# A nanobody against a clostridial alanine N-acetyltransferase

Our target was the [ribosomal protein bS18]-alanine N-acetyltransferase from Clostridium.

Target sequence: MDNLSVENINENNIFGIEEISELSFHSPWSLESIKKELSNSYANYVVLKLQDKHIGFAGAWVIFDEAHITNIAIHPNYRGLGYSHIIMDALLEKCKNAGANSMTLEVRASNIAAQKLYEGYGFKVEGIRKNYYDNPKEDGYIMWKYDI

Starting nanobody, numbered sequentially along the chain: QVQLVESGGGLVQAGDSLRLSCAASGRTSSRSVMGWFRQALGKEREFVAVINGSGSRAYYTDSVKGRFTISRDNAKNTVYLQMNSLKPEDTAVYYCARRDRGPLRWFLQGDGVDYWGQGTQVTVSS

Backbone model:
Amino acid sequence: MDNLSVENINENNIFGIEEISELSFHSPWSLESIKKELSNSYANYVVLKLQDKHIGFAGAWVIFDEAHITNIAIHPNYRGLGYSHIIMDALLEKCKNAGANSMTLEVRASNIAAQKLYEGYGFKVEGIRKNYYDNPKEDGYIMWKYDI
Amino acid sequence: QVQLVESGGGLVQAGDSLRLSCAASGRTSSRSVMGWFRQALGKEREFVAVINGSGSRAYYTDSVKGRFTISRDNAKNTVYLQMNSLKPEDTAVYYCARRDRGPLRWFLQGDGVDYWGQGTQVTVSS
């Protein structure tokens, strides 16, 4: 590993999460919201660090035996280089260790790249929520992966 | 057809205890997630507590942690909410809820509830 590491969310890497969120999401997280996830006992977040730079993060809430993916994001300058697989693997392992045996997520119907990543991990579409997303209004697909 | 029937509501004084019951009838599953929501007058229905199918794990909204306990008796197909140290702000209609499918996160938000009970009134006077 060429100074590549996976960290749990902490008081230092929340600033990296803030930057990646600002670059990746229609409604970026505020630092205050990220700090609340740091203290959320159901939250399971991993942050990917290359040398001294935070280049991606992913998280899920594990309640009972279900992991509910909240976010997956890779810094734009590091996309297309395989890092999404590293962070997915880390998130899966963290959620297994937290007691999950299934994972679920919602994804915009238009987000084909994310859907293909999830399908490669064995997620399958099992439902549609009409107009689930705002800004813009868009259907959300519900995807499940069992036996994690 | 699943039906959920709540009982045990009533008028009590602040600091009192009350136990709600939710009896399920129709198609049963010991694996279904069961829970309680409440709706105070003029407010939106809010999540209170949820218990997994085996009864081994429970999750609560912050305002009731330490005071309320959810439990279930799968032999009787019944879910209970023990409410201790009641406060006037606990006054609401309490609804039993069941999820058979869909993400648990949606259930906690009230969107993924497959079956609702009719509700039972709990009134806590000061």

Nothing here was measured: every structure and every effect on binding is a prediction.

## Trial 1: R57F

We began with R57F in the binder's CDR2, where the arginine lay against F64, a loop residue of the target. Versus the starting design, R57F was predicted to bind worse. The variant could not be placed reliably, so the cause was unclear, but offering an aromatic ring to an aromatic neighbor was evidently not enough.

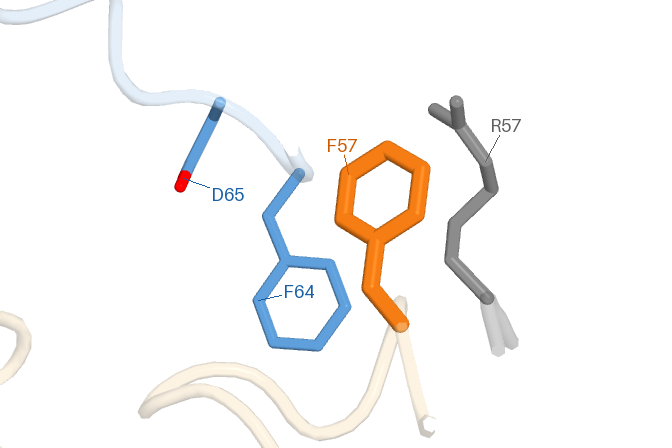
R57F near target F64 and D65, with the old side chain in gray, the new one in orange and target residues in blue. These views use one predicted model apiece and draw its polar contacts as dashes; a bond that most other predictions lack is treated as absent in the text.

## Trial 2: V33M and L104Y

Binder V33, in CDR1, also touched target F64. Binder L104, in CDR3, rested on target I63 and F64 and made a backbone hydrogen bond to E66. Modeling suggested that, upon V33M and L104Y, the binder lost affinity. No dependable pose emerged. Either larger side chain might have crowded F64, but we could not separate their effects.

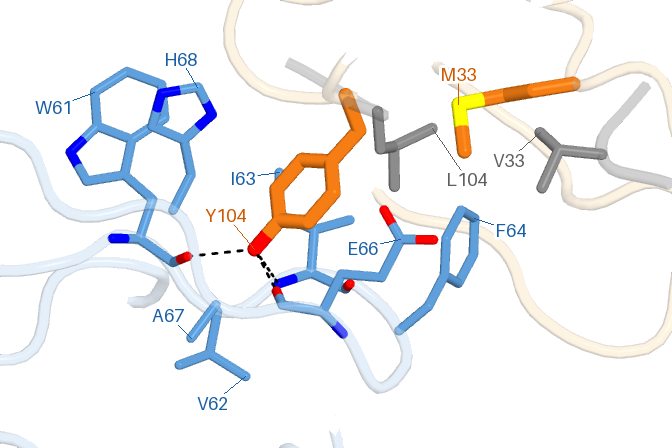
V33M and L104Y, with target residues including I63, F64 and E66.

## Trial 3: V50I

V50I added one carbon to a CDR2 side chain that already met target F64. The computed outcome was a more stable complex. The isoleucine stayed against F64, while binder P103 lost touch with target I142. Plausibly, the extra carbon filled space beside the ring while preserving valine's branched, hydrophobic character. This design became the current lead.

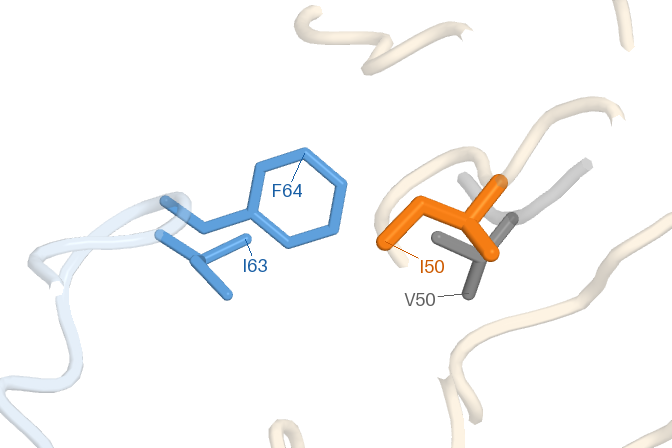
V50I beside target I63 and F64.

## Trial 4: I51R and R105K

Binder I51, in CDR2, only grazed target F64, whereas R105, in CDR3, leaned on target H68 and formed a salt bridge with E106. Together, I51R and R105K were likely a setback for predicted binding. The binding mode became uncertain. Position 51 usually points into a nanobody's own fold, where a charge would be costly, but either substitution could have been responsible.

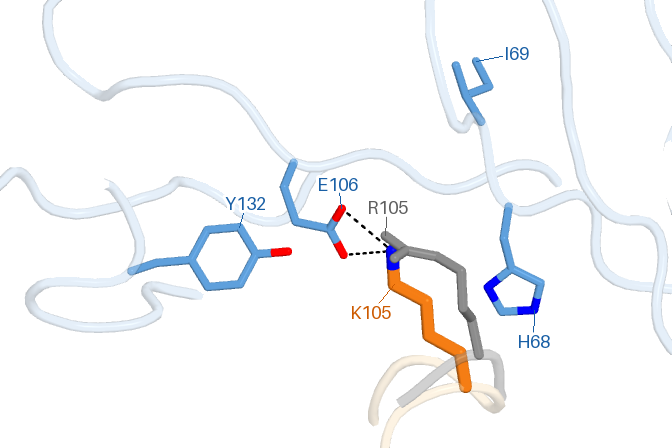
R105K with target H68, I69, E106 and Y132.

## Trial 5: P103F

P103F replaced a CDR3 proline that sat on T104 and W144, both in strands of the target. The variant was predicted to be affinity-lowering, and it had no trustworthy pose. Proline is compact and restricts the backbone, so phenylalanine may have been too bulky, left the loop too flexible, or both.

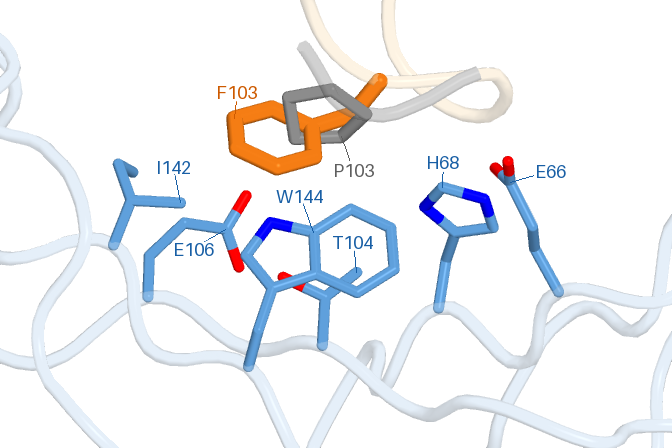
P103F with target residues including H68, T104, I142 and W144.

## Trial 6: D111P

Farther along CDR3, binder D111 formed a salt bridge with target R129. Relative to the current lead, D111P was predicted to be detrimental to binding. The modeling did not settle on a complex. Proline cannot pair with arginine and also constrains the backbone, and either could explain the loss.

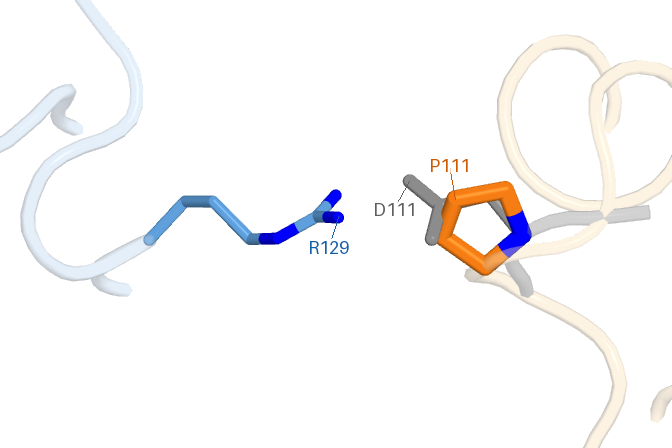
D111P and target R129.

## Trial 7: G102E

Binder G102, in CDR3, had no side chain and only brushed target W144. Versus the current lead, G102E was predicted to bind far better.

The glutamate formed a salt bridge with target R129. Nearby, binder P103 and W106 both gained contact with target H68, and binder R105 reached T70 while giving up its salt bridge with target E106. The gain probably reflected both the new charge pair and a better-seated loop. G102E joined V50I in the current lead.

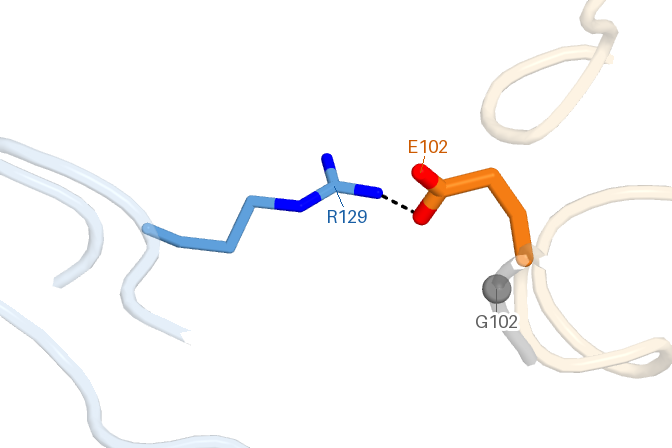
G102E and target R129.

## Trial 8: R99Y and P103D

In CDR3, binder R99 made a salt bridge with target E66, and P103 now rested on target H68, T104 and W144. Modeling suggested that, upon R99Y and P103D, the binder lost a great deal of affinity. No reliable pose remained. The pair removed a positive charge and added a negative one near the target's glutamates, which may have been unfavorable, though neither substitution was tested alone.

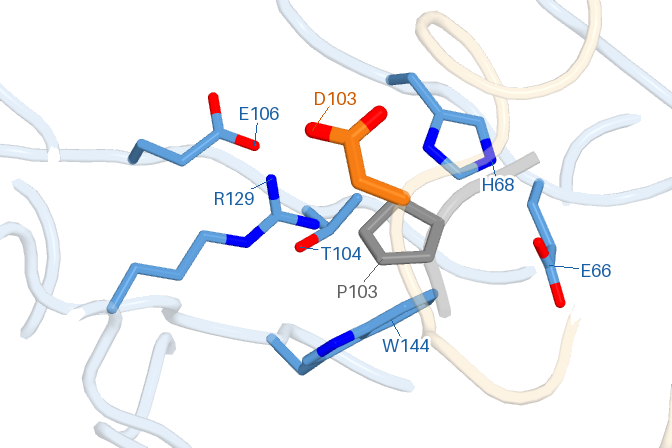
P103D with target residues including E66, H68, T104, E106 and W144.

## Trial 9: P103R

P103R put a long, positive side chain where the binder's proline met target H68, T104 and W144. The computed outcome was a strongly destabilized complex, with no clear placement of the binder. With phenylalanine also disfavored here, the loss of proline's shape seemed a likelier explanation than charge alone.

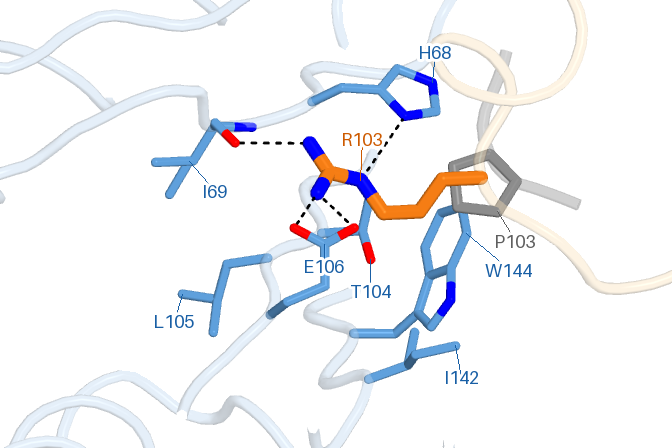
P103R with target residues including H68, T104, E106 and W144.

## Trial 10: W106Y

Binder W106, in CDR3, spread across target H68, E106, R129, Y132 and I142. W106Y was likely a major setback for predicted affinity.

The tyrosine hydrogen-bonded to target E106 and still touched R129 and Y132, but it missed H68 and I142. Elsewhere, binder P103 lost target H68, R105 lost T70, and L108 lost Y42. A hydrogen bond apparently could not make up for tryptophan's broad double ring, which may also have steadied the surrounding loop.

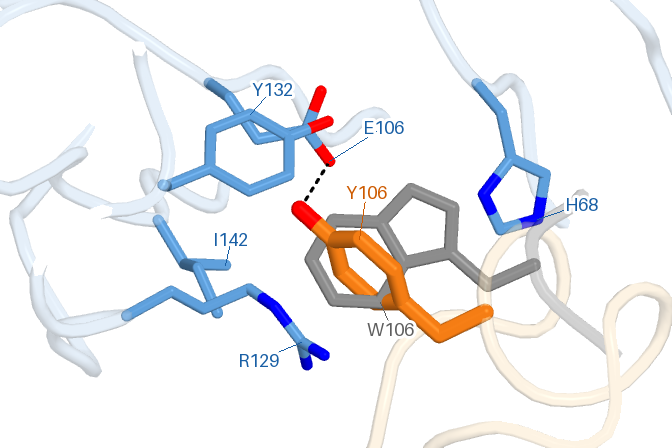
W106Y with target H68, E106, R129, Y132 and I142.

## Trial 11: R105K

Here R105K came alone, at an arginine that lay across target W61, H68 and T70. The variant was predicted to be sharply affinity-lowering.

Lysine kept W61 and H68 but not T70. Binder W106 also lost target H68, and binder L108 and Q109 came away from W61. Because the charge was unchanged, the likely missing ingredient was arginine's long reach and flat guanidinium group, which suits aromatic neighbors.

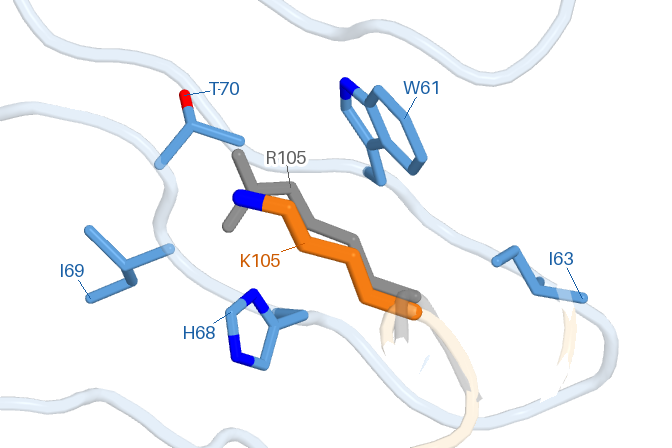
R105K with target residues including W61, H68 and T70.

## Trial 12: P103S

P103S placed a small polar residue at the binder proline's seat on target H68, T104 and W144. Relative to the current lead, it was predicted to be highly detrimental to binding, and its pose was unresolved. Excess bulk could hardly explain a loss with serine. The common thread at this position seemed to be the missing proline ring, with its packing and backbone restraint.

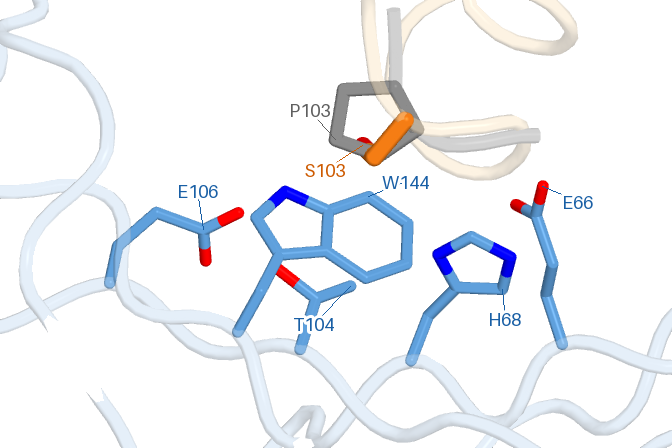
P103S with target residues including H68, T104 and W144.

## Trial 13: N52W

Back in CDR2, binder N52 was another residue touching target F64. Versus the current lead, N52W was predicted to bind far worse. The variant yielded no credible complex. With several binder side chains already gathered around F64, there may have been no room for a tryptophan.

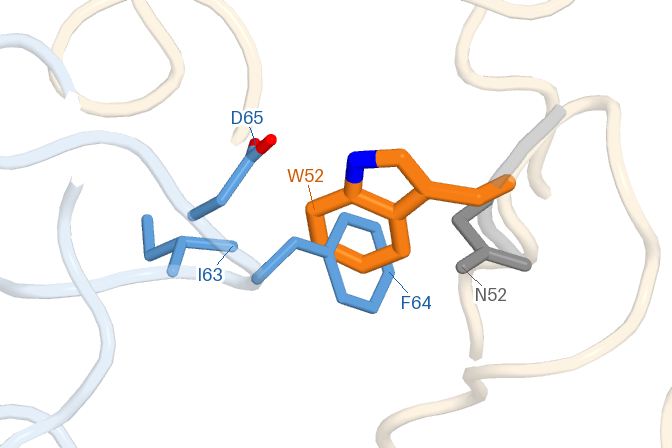
N52W laid onto the earlier design's pose, with target I63, F64 and D65.

## Trial 14: R105H

R105H offered a ring in place of the binder arginine that spanned target W61, H68 and T70. Modeling suggested that, upon this substitution, the binder lost much of its affinity, and no well-defined pose was found. Histidine is flat but short and mostly neutral, while lysine is charged but not flat. The site appeared to favor arginine's combination of length, shape and charge.

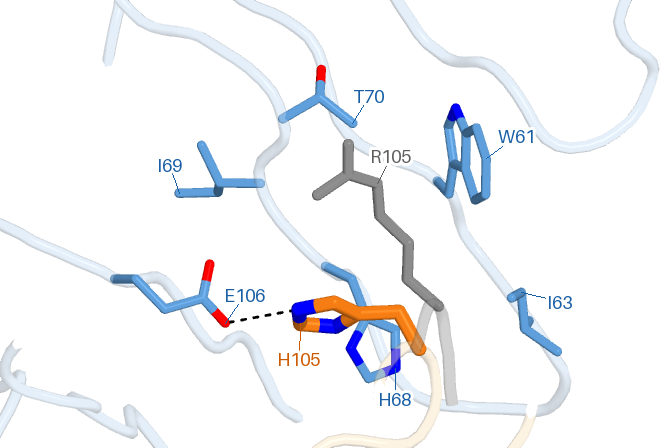
R105H with target residues including W61, H68, T70 and E106.

## Trial 15: Y59R and Q109M

In the current lead, binder Y59 in CDR2 touched target F64, and binder Q109 in CDR3 touched target W61. The computed outcome of Y59R with Q109M was a more stable complex.

R59 reached both Y42 and F64 of the target, while M109 made no lasting contact. An arginine lying between aromatic rings could account for the gain, but neither substitution was isolated, and methionine might have acted indirectly. Both were carried forward into the current lead.

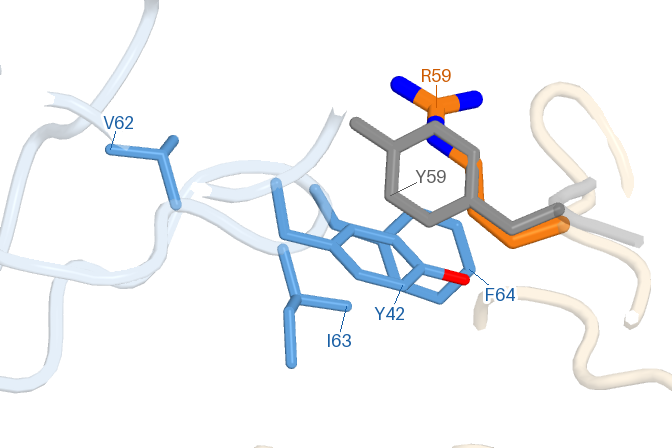
Y59R with target Y42, V62, I63 and F64.

## Trial 16: W106F and L108N

Binder W106 covered target H68, E106, R129, Y132 and I142, now with a hydrogen bond to E106. Its CDR3 neighbor L108 lay on target Y42 and W61. W106F with L108N was likely a severe setback for predicted binding.

The phenylalanine retained only R129 and Y132, and the asparagine had no consistent partner. Binder V33 also lost target F64, and R105 lost T70. The smaller ring echoed W106Y, but replacing a hydrophobic leucine with a polar residue may have contributed too.

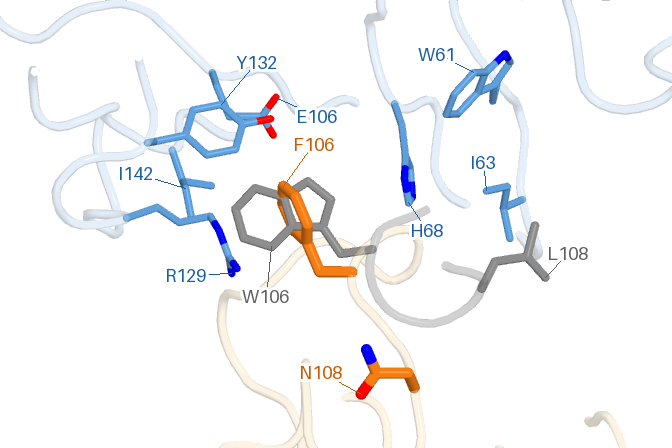
W106F and L108N, with target residues including W61, H68, E106, R129 and Y132.

## Trial 17: N52D

N52D gave a negative charge to the binder asparagine beside target F64, with almost no change in shape. The variant was predicted to be affinity-preserving.

The aspartate still touched F64, and binder R57 gained a salt bridge with target D65, which brought no clear net benefit. Set beside N52W, this suggested that size mattered more than charge here. The current lead kept its asparagine.

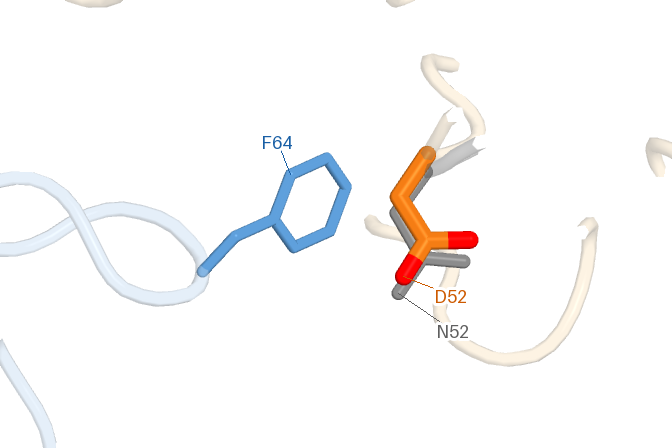
N52D beside target F64.

## Trial 18: P103R

P103R returned, this time in a design carrying R59 and M109, with the proline still on target H68, T104 and W144. Relative to the current lead, it was predicted to be very detrimental to binding. Again the binder could not be positioned with confidence, so the intervening substitutions had apparently not relieved the need for proline.

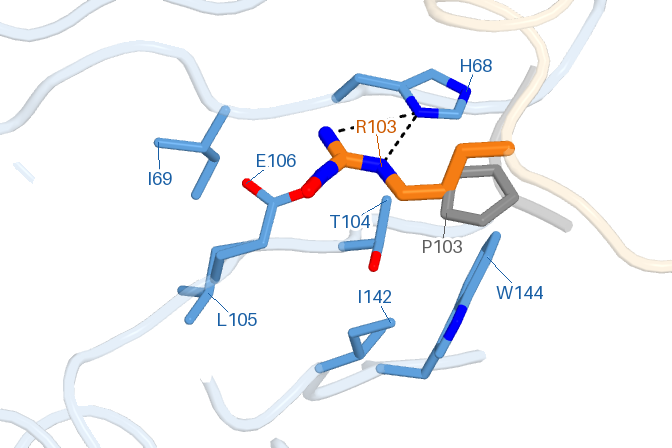
P103R with target residues including H68, T104, I142 and W144.

## The resulting design

The best design overall came from trial 15 and carried V50I, Y59R, G102E and Q109M. It was predicted to bind far better than the starting nanobody, with a confidently modeled interface.

Final sequence: QVQLVESGGGLVQAGDSLRLSCAASGRTSSRSVMGWFRQALGKEREFVAIINGSGSRARYTDSVKGRFTISRDNAKNTVYLQMNSLKPEDTAVYYCARRDREPLRWFLMGDGVDYWGQGTQVTVSS

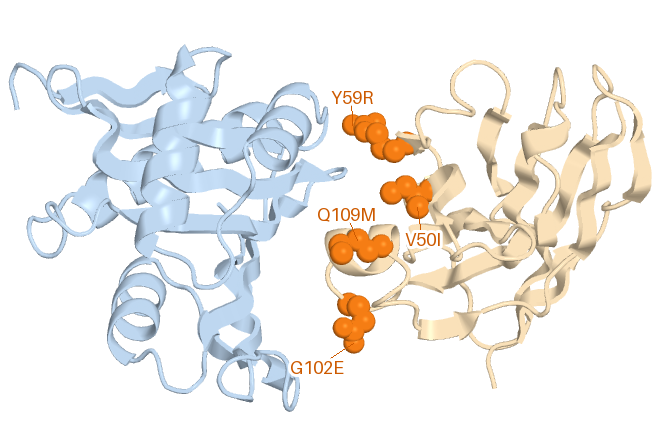
The final complex, with the target in pale blue, the binder in pale orange and the side chains that differ from the start as orange spheres.

## What this target wants from a binder

The predictions favored a close-fitting cluster around target F64, made of binder V33, I50, N52, R57, R59 and L104. Isoleucine was preferred to valine at 50, and either asparagine or aspartate served at 52. Arginine was preferred to phenylalanine at 57, and arginine at 59 also reached target Y42, although it was only tested together with M109.

On the target's strands, they favored a particular set of CDR3 shapes: proline at 103 against H68, T104 and W144; arginine at 105 across W61, H68 and T70; and tryptophan at 106 spanning H68, E106, R129, I142 and the loop residue Y132. Binder L104 added a backbone hydrogen bond to target E66, and L108 covered Y42 and W61, though both leucines were changed only in pairs of substitutions.

They also favored complementary charges, with binder R99 facing target E66 and binder D111 facing R129. Glutamate at 102 gave the one large predicted gain, but its salt bridge with R129 was not among the final model's contacts, so part of its value may lie in positioning the loop.

Finally, the predictions argued against new bulky aromatics around target F64, proline at binder position 111, and replacing binder P103, R105 or W106. At 105 and 106, even close chemical relatives carried a large predicted cost.